The target is a Sel1 repeat protein from Pasteurellaceae, possibly a single domain of it.

Target sequence: MNWGIVYPQDYKKAKYYYELSANQGDSDAQLNLGTLYYNGKGVHQDSQKAKYYYELSANQGDSNALLYLADLYIFGKGVTRNQEKAEYYLRLSANQGNTKAIELLDILNKYPNK

Starting nanobody binder, numbered sequentially along the chain: DVQLVESGGGLVQPGGSLRLSCAASGDTRLISKMGWYRQAPGKQRELVATITVRGTTEYADSVKGRFTISRDNAKNTVYLQMNSLRPEDTAVYYCNAEVLRSVDPSQDYWGQGTLVTVSS

In silico complex, binder last:
Amino acid sequence: MNWGIVYPQDYKKAKYYYELSANQGDSDAQLNLGTLYYNGKGVHQDSQKAKYYYELSANQGDSNALLYLADLYIFGKGVTRNQEKAEYYLRLSANQGNTKAIELLDILNKYPNK
Amino acid sequence: DVQLVESGGGLVQPGGSLRLSCAASGDTRLISKMGWYRQAPGKQRELVATITVRGTTEYADSVKGRFTISRDNAKNTVYLQMNSLRPEDTAVYYCNAEVLRSVDPSQDYWGQGTLVTVSS
């Protein structure tokens, strides 16, 4: 598999195939489809749709989906900003060994709240 | 976005001292590291000093023992104390903040730069 090469003009093709796999319950496809909506690649950017697909993937135990849900709450993308909820998702992701989630929790605890 | 504002540059004699400040504002909660880089005329931008949110520091060999980086996490501000300045320290000094992103590589933010001139 040719890792990491998705040309910008091919995002619509990626969306089509991710939708097929996501509809069959593939958690990686749900995560990837959510990320297309998060970034507006091959679709109109839509953080609420990103949240929906991230929740589907997270409900299947995907630690990156939990990490990405936290991002939505940290920055208030498609949801009201909520650091307590973001930390909740980060802790769930970190408990599965996700090192990025662990690092983000560490950083958040070192800065005062705004 | 993160905005970085440097201050403290100026003209100083060899052997003198200056203290640079860099205040971060905006979406500062995920800053993992801040630091100072410099660019002299005709040279590439080079690392001077960095400090992590936990206080771990790194220095270029050329400034060890003369420069000290410190951080005030409550103010999201880093400082560079520059002692025993030499003409070869003359450069534009840039503040940098590395922001950790959940979705991919850390993103760097840069200040506009502040000129330090060391000349007799």

All structures and outcomes here are computed from models of the interface, not measured.

What does R29F+S32N+E58N do? It changes the binder's Arg29 and Ser32 in CDR1 and Glu58 in CDR2, whose contacts are unknown because the starting design cannot be placed reliably on the target.

Prediction: The mutant ranks about the same. Its placement is still uncertain, and the starting design stays.

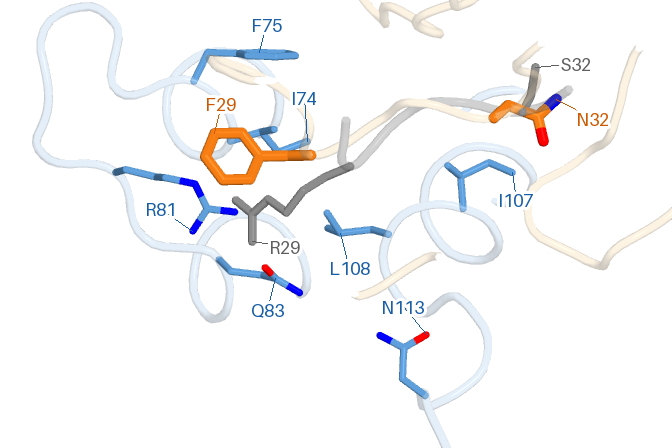
R29F and S32N near target Ile74, Phe75 and Ile107, with old side chains gray, new ones orange and target residues blue. The close-ups each come from a single predicted structure, whose polar contacts are dashed; the description keeps to bonds found in a majority of the models.

How does R29Y fare on its own, at the same CDR1 arginine of the starting design?

Prediction: This swap is predicted to improve binding and is kept. The binder now has a defined pose, with Tyr29 against target Ile74, Phe75 and Arg81. Tyrosine probably suits this nonpolar patch and its positive neighbor better than arginine does. Phenylalanine gave no such gain, though it came with other swaps.

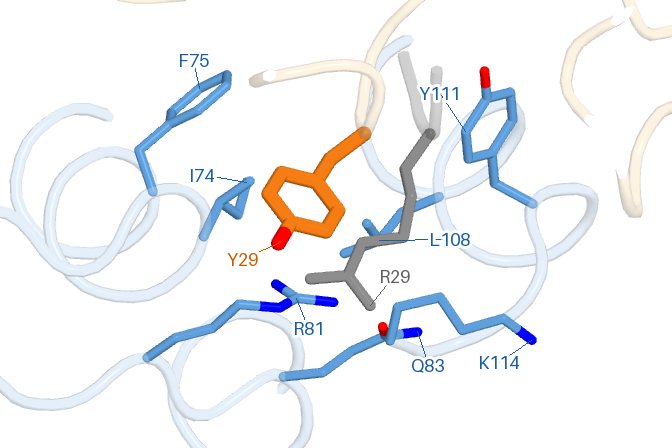
R29Y with target Ile74, Phe75 and Arg81.

The binder's Ser32, in CDR1, rests against target Ile107. What follows from S32N?

Prediction: Computed binding goes up, and the swap is carried forward. Asn32 also rests against Ile107, so the contacts do not explain the gain.

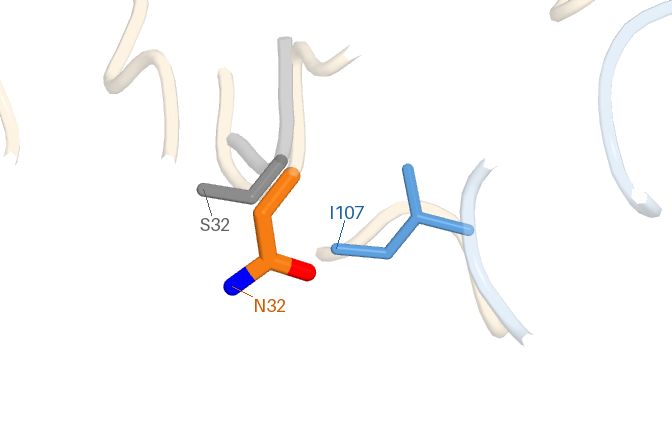
S32N beside target Ile107.

What happens with Y29S, which replaces the CDR1 ring lying on target Ile74, Phe75 and Arg81?

Prediction: The mutant ranks far worse than the best design so far and has no reliable pose. Serine is probably too small to cover the patch, and Tyr29 stays.

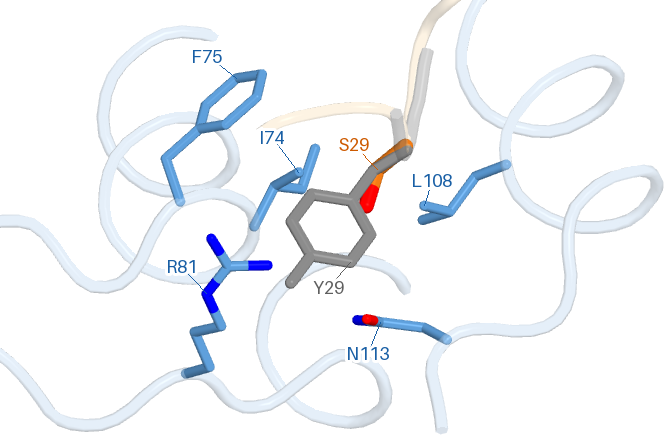
Y29S near target Ile74, Phe75 and Arg81.

In CDR2, the binder's Arg54 forms a salt bridge with target Asp106 and lies near the like charge of target Lys110. What does R54F do?

Prediction: It is computed to be highly unfavorable and is dropped. The binder can no longer be placed with confidence, perhaps because a bulky nonpolar ring fits poorly between two charged residues.

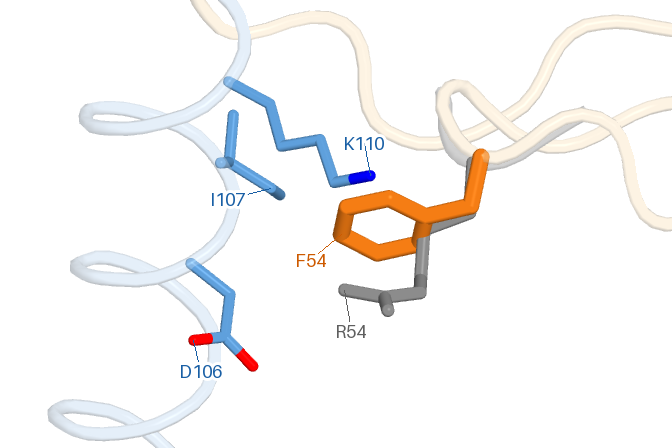
R54F with target Asp106, Ile107 and Lys110.

How does S102A fare in CDR3, where the serine contacts target Leu67 and Tyr68?

Prediction: The mutant ranks better and becomes the best design so far. Ala102 keeps both contacts and also meets target Asp71, with a backbone hydrogen bond to it. Losing the hydroxyl may let the loop settle closer to the target helix.

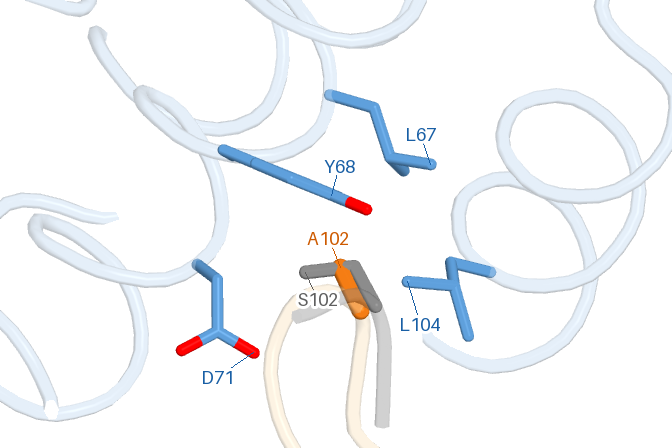
S102A among target Leu67, Tyr68 and Asp71.

Arg101 in CDR3 hydrogen-bonds to target Tyr38, forms a salt bridge with Asp71 and leans on Phe75, close to the positive Lys77. What is the effect of R101L?

Prediction: Computed binding goes down, so Arg101 stays. Leu101 still touches Phe75 and makes a backbone hydrogen bond to target Lys100, but the arginine's polar links are gone. Binder Ala102 also loses its Tyr68 contact and its bond to Asp71, while binder Leu30 leaves target Ile107. Leucine may seat the loop less well.

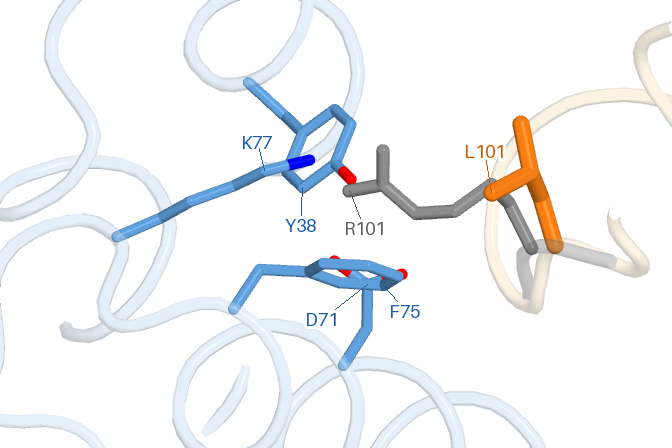
R101L with target Tyr38, Asp71, Phe75 and Lys77.

Leu30 in CDR1 nestles among target Ile74, Phe75, Leu104, Ile107 and Leu108. What comes of L30D?

Prediction: The swap is predicted to impair binding severely and is discarded. No dependable pose remains, probably because burying a charge among these hydrophobic side chains is costly.

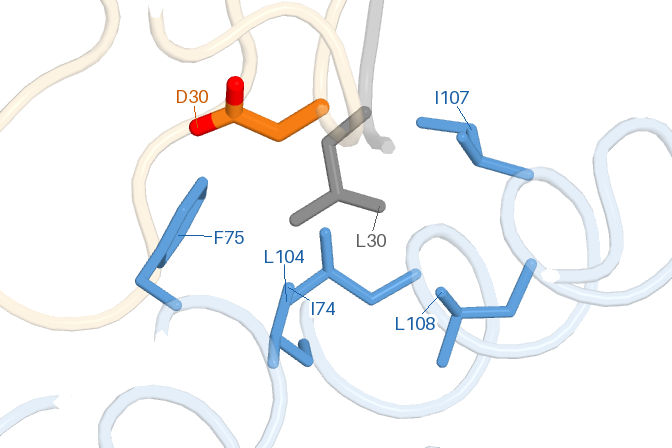
L30D amid target Ile74, Phe75, Leu104, Ile107 and Leu108.

And what of L30W, which puts tryptophan into that same hydrophobic pocket on the target?

Prediction: This mutant ranks far worse, and Leu30 stays. Trp30 reaches the same target residues, and binder Arg54 gains packing against target Asp106. However, binder Tyr29 loses target Phe75 and Arg81, and binder Arg101 loses its bond to target Tyr38. The larger ring seems to push neighboring contacts apart.

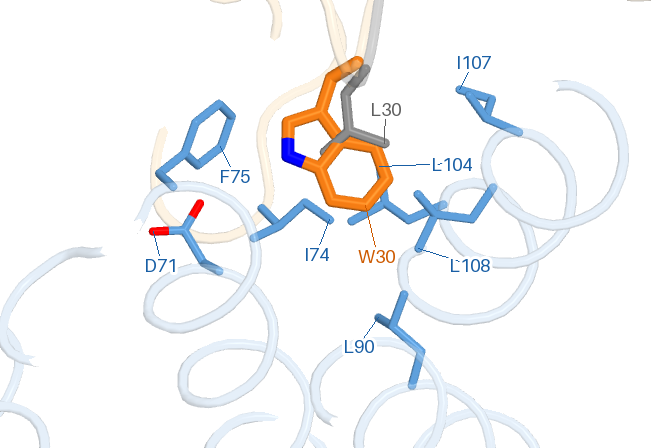
L30W amid target Ile74, Phe75, Leu104, Ile107 and Leu108.

With Ala102 now in the binder and Tyr29 still on target Ile74, Phe75 and Arg81, what does Y29S do?

Prediction: It is computed to be unfavorable and is again set aside. Ser29 only grazes target Ile74, Ile107, Leu108 and Tyr111. Binder Asp27 gains a salt bridge with Arg81, but Ala102 loses target Tyr68 and its bond to Asp71. The tyrosine may therefore help position both loops.

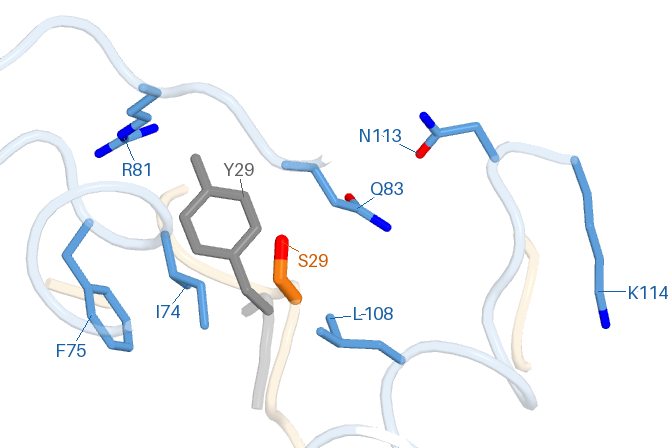
Y29S with target Ile74, Phe75, Arg81 and Leu108.

Val53 in CDR2 touches target Ile107 and Tyr111. How does V53I compare?

Prediction: Computed binding is essentially unchanged, and Val53 stays. Ile53 keeps those contacts and also reaches target Lys110, which apparently adds little.

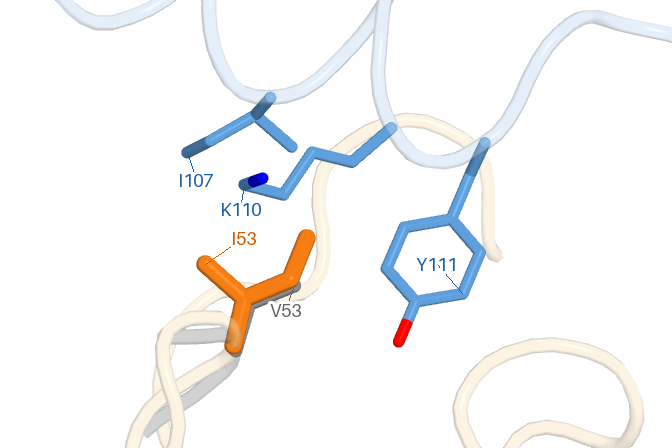
V53I beside target Ile107, Lys110 and Tyr111.

Ala102 in CDR3 sits against target Leu67, Tyr68 and Asp71, with a backbone hydrogen bond to the last. What does A102N bring?

Prediction: Computed binding drops steeply, and Ala102 is retained. The binder's placement becomes uncertain. Since serine fits here and alanine ranks better, asparagine is probably too large and polar for the space.

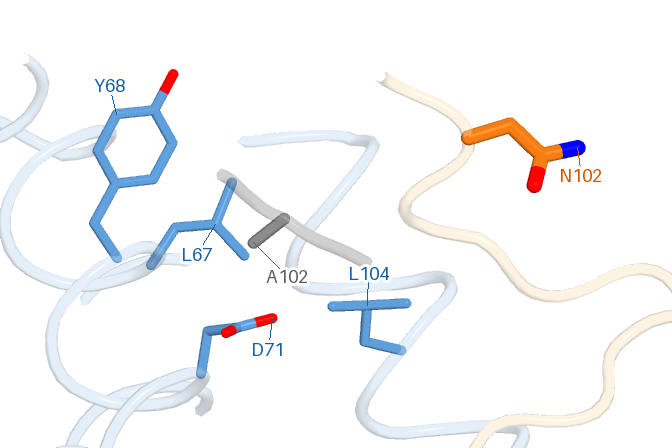
A102N laid onto the earlier design's pose, with target Leu67, Tyr68 and Asp71.

What is the effect of I31T in CDR1, where the isoleucine lightly brushes target Ile107 and Tyr111?

Prediction: The swap is computed to be favorable and is kept. Thr31 makes a backbone hydrogen bond to Tyr111. A smaller, more polar side chain may allow that approach while giving up little packing.

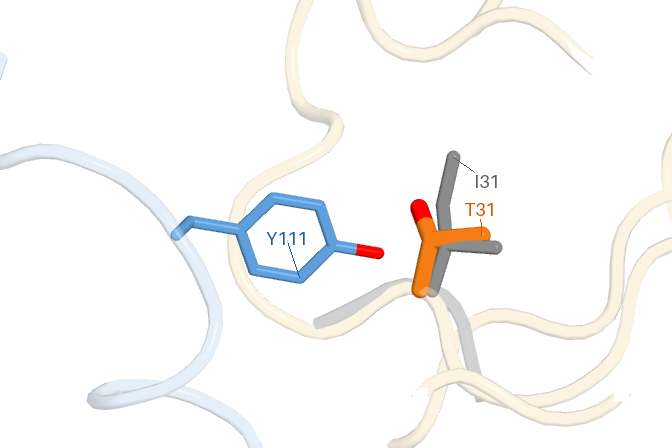
I31T next to target Tyr111.

How does R54S+L100V+V103R fare? In CDR2, Arg54 pairs with target Asp106. In CDR3, Leu100 contacts target Glu103, Leu104 and Ile107, and Val103 contacts target Tyr38, Tyr68 and Asp71.

Prediction: The mutant ranks about level with the best design so far and is not adopted. Ser54 loses the salt bridge and just skims target Lys110, Val100 keeps only Ile107, and Arg103 keeps the two tyrosines. Binder Asn73, in the framework, gains a hydrogen bond to the Lys110 backbone. Gains and losses may cancel, but the swaps cannot be judged separately.

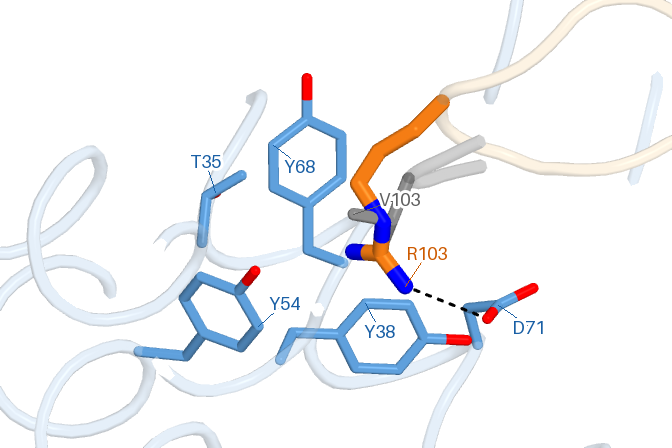
V103R with target Tyr38, Tyr68 and Asp71.

What about E58N+L100V+R101Y? The binder's Glu58 has no consistent target contact, its Leu100 lies on target Glu103, Leu104 and Ile107, and its Arg101 engages target Tyr38, Asp71 and Phe75.

Prediction: Together these swaps are predicted to improve binding, and all are kept. Asn58 still has no steady partner, Val100 touches Leu104 and Ile107, and Tyr101 rests on Phe75. Binder Asn73 gains a bond to the target's Lys110 backbone, while binder Ala102 loses its bond to Asp71. Aromatic packing may help offset the arginine's lost polar links, though no single swap can be credited.

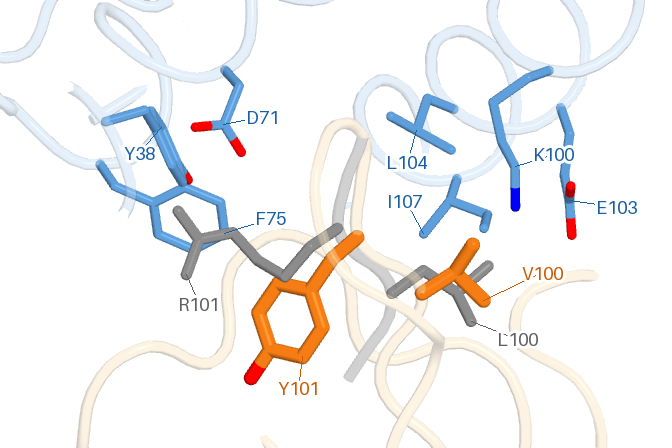
R101Y and L100V with target Asp71, Phe75, Leu104 and Ile107.

What does Y29R do in this setting, where the CDR1 tyrosine covers target Ile74, Phe75 and Arg81?

Prediction: The mutant ranks far worse, so Tyr29 stays. Arg29 touches Ile74 and Arg81 and hydrogen-bonds to the Ile74 backbone, but it loses Phe75 and brings a positive charge close to Arg81, which together probably explain the drop. Elsewhere, binder Arg54 and Val100 gain packing, while binder Ala74 loses target Pro112 and binder Asp104 loses its bond to target Asn39.

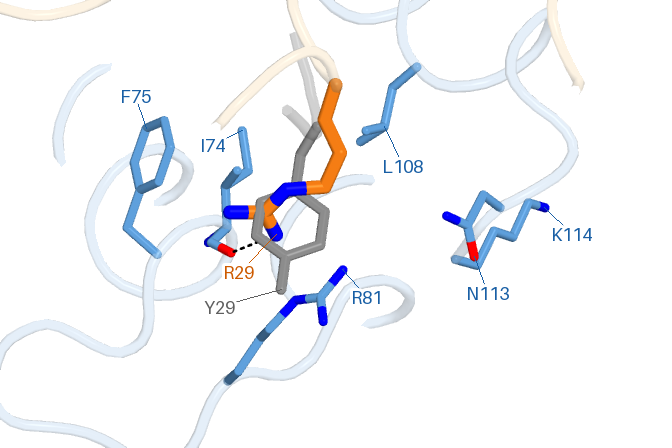
Y29R near target Ile74, Phe75 and Arg81.

The best design overall carries R29Y+I31T+S32N+E58N+L100V+R101Y+S102A. It ranks far better than the start, and its interface is predicted with confidence.

Final sequence: DVQLVESGGGLVQPGGSLRLSCAASGDTYLTNKMGWYRQAPGKQRELVATITVRGTTNYADSVKGRFTISRDNAKNTVYLQMNSLRPEDTAVYYCNAEVVYAVDPSQDYWGQGTLVTVSS

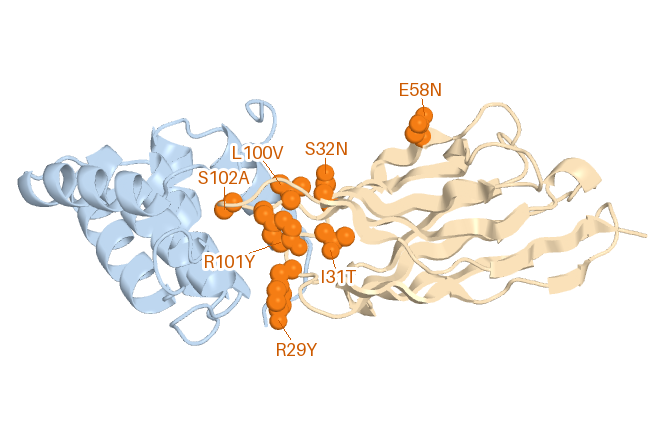
The final complex, with the target pale blue, the binder pale orange and side chains that differ from the start as orange spheres.

The predictions favor a binder that covers the target's hydrophobic surface of Ile74, Phe75, Leu104, Ile107 and Leu108. In CDR1, that means tyrosine at 29, a medium-sized nonpolar leucine at 30, and the modest polar side chains of Thr31 and Asn32. In CDR3, they favor a small alanine at 102 against target Leu67 and Asp71. Binder Val100 and Tyr101 also lie on the hydrophobic surface, though they are favored only as a set with Asn58.

Around this core, binder Val103 and Asp104 reach target Tyr38 and Asn39, respectively. In CDR2, valine or isoleucine serves at 53, and Arg54 pairs with target Asp106, although one combined mutant gives up that bridge at no net cost. The binder's framework residues Arg71, Asn73 and Ala74 meet the target from Lys110 to Pro112.

The predictions argue against serine or arginine at binder position 29, a negative charge or a large ring at 30, phenylalanine at 54, leucine at 101 and asparagine at 102.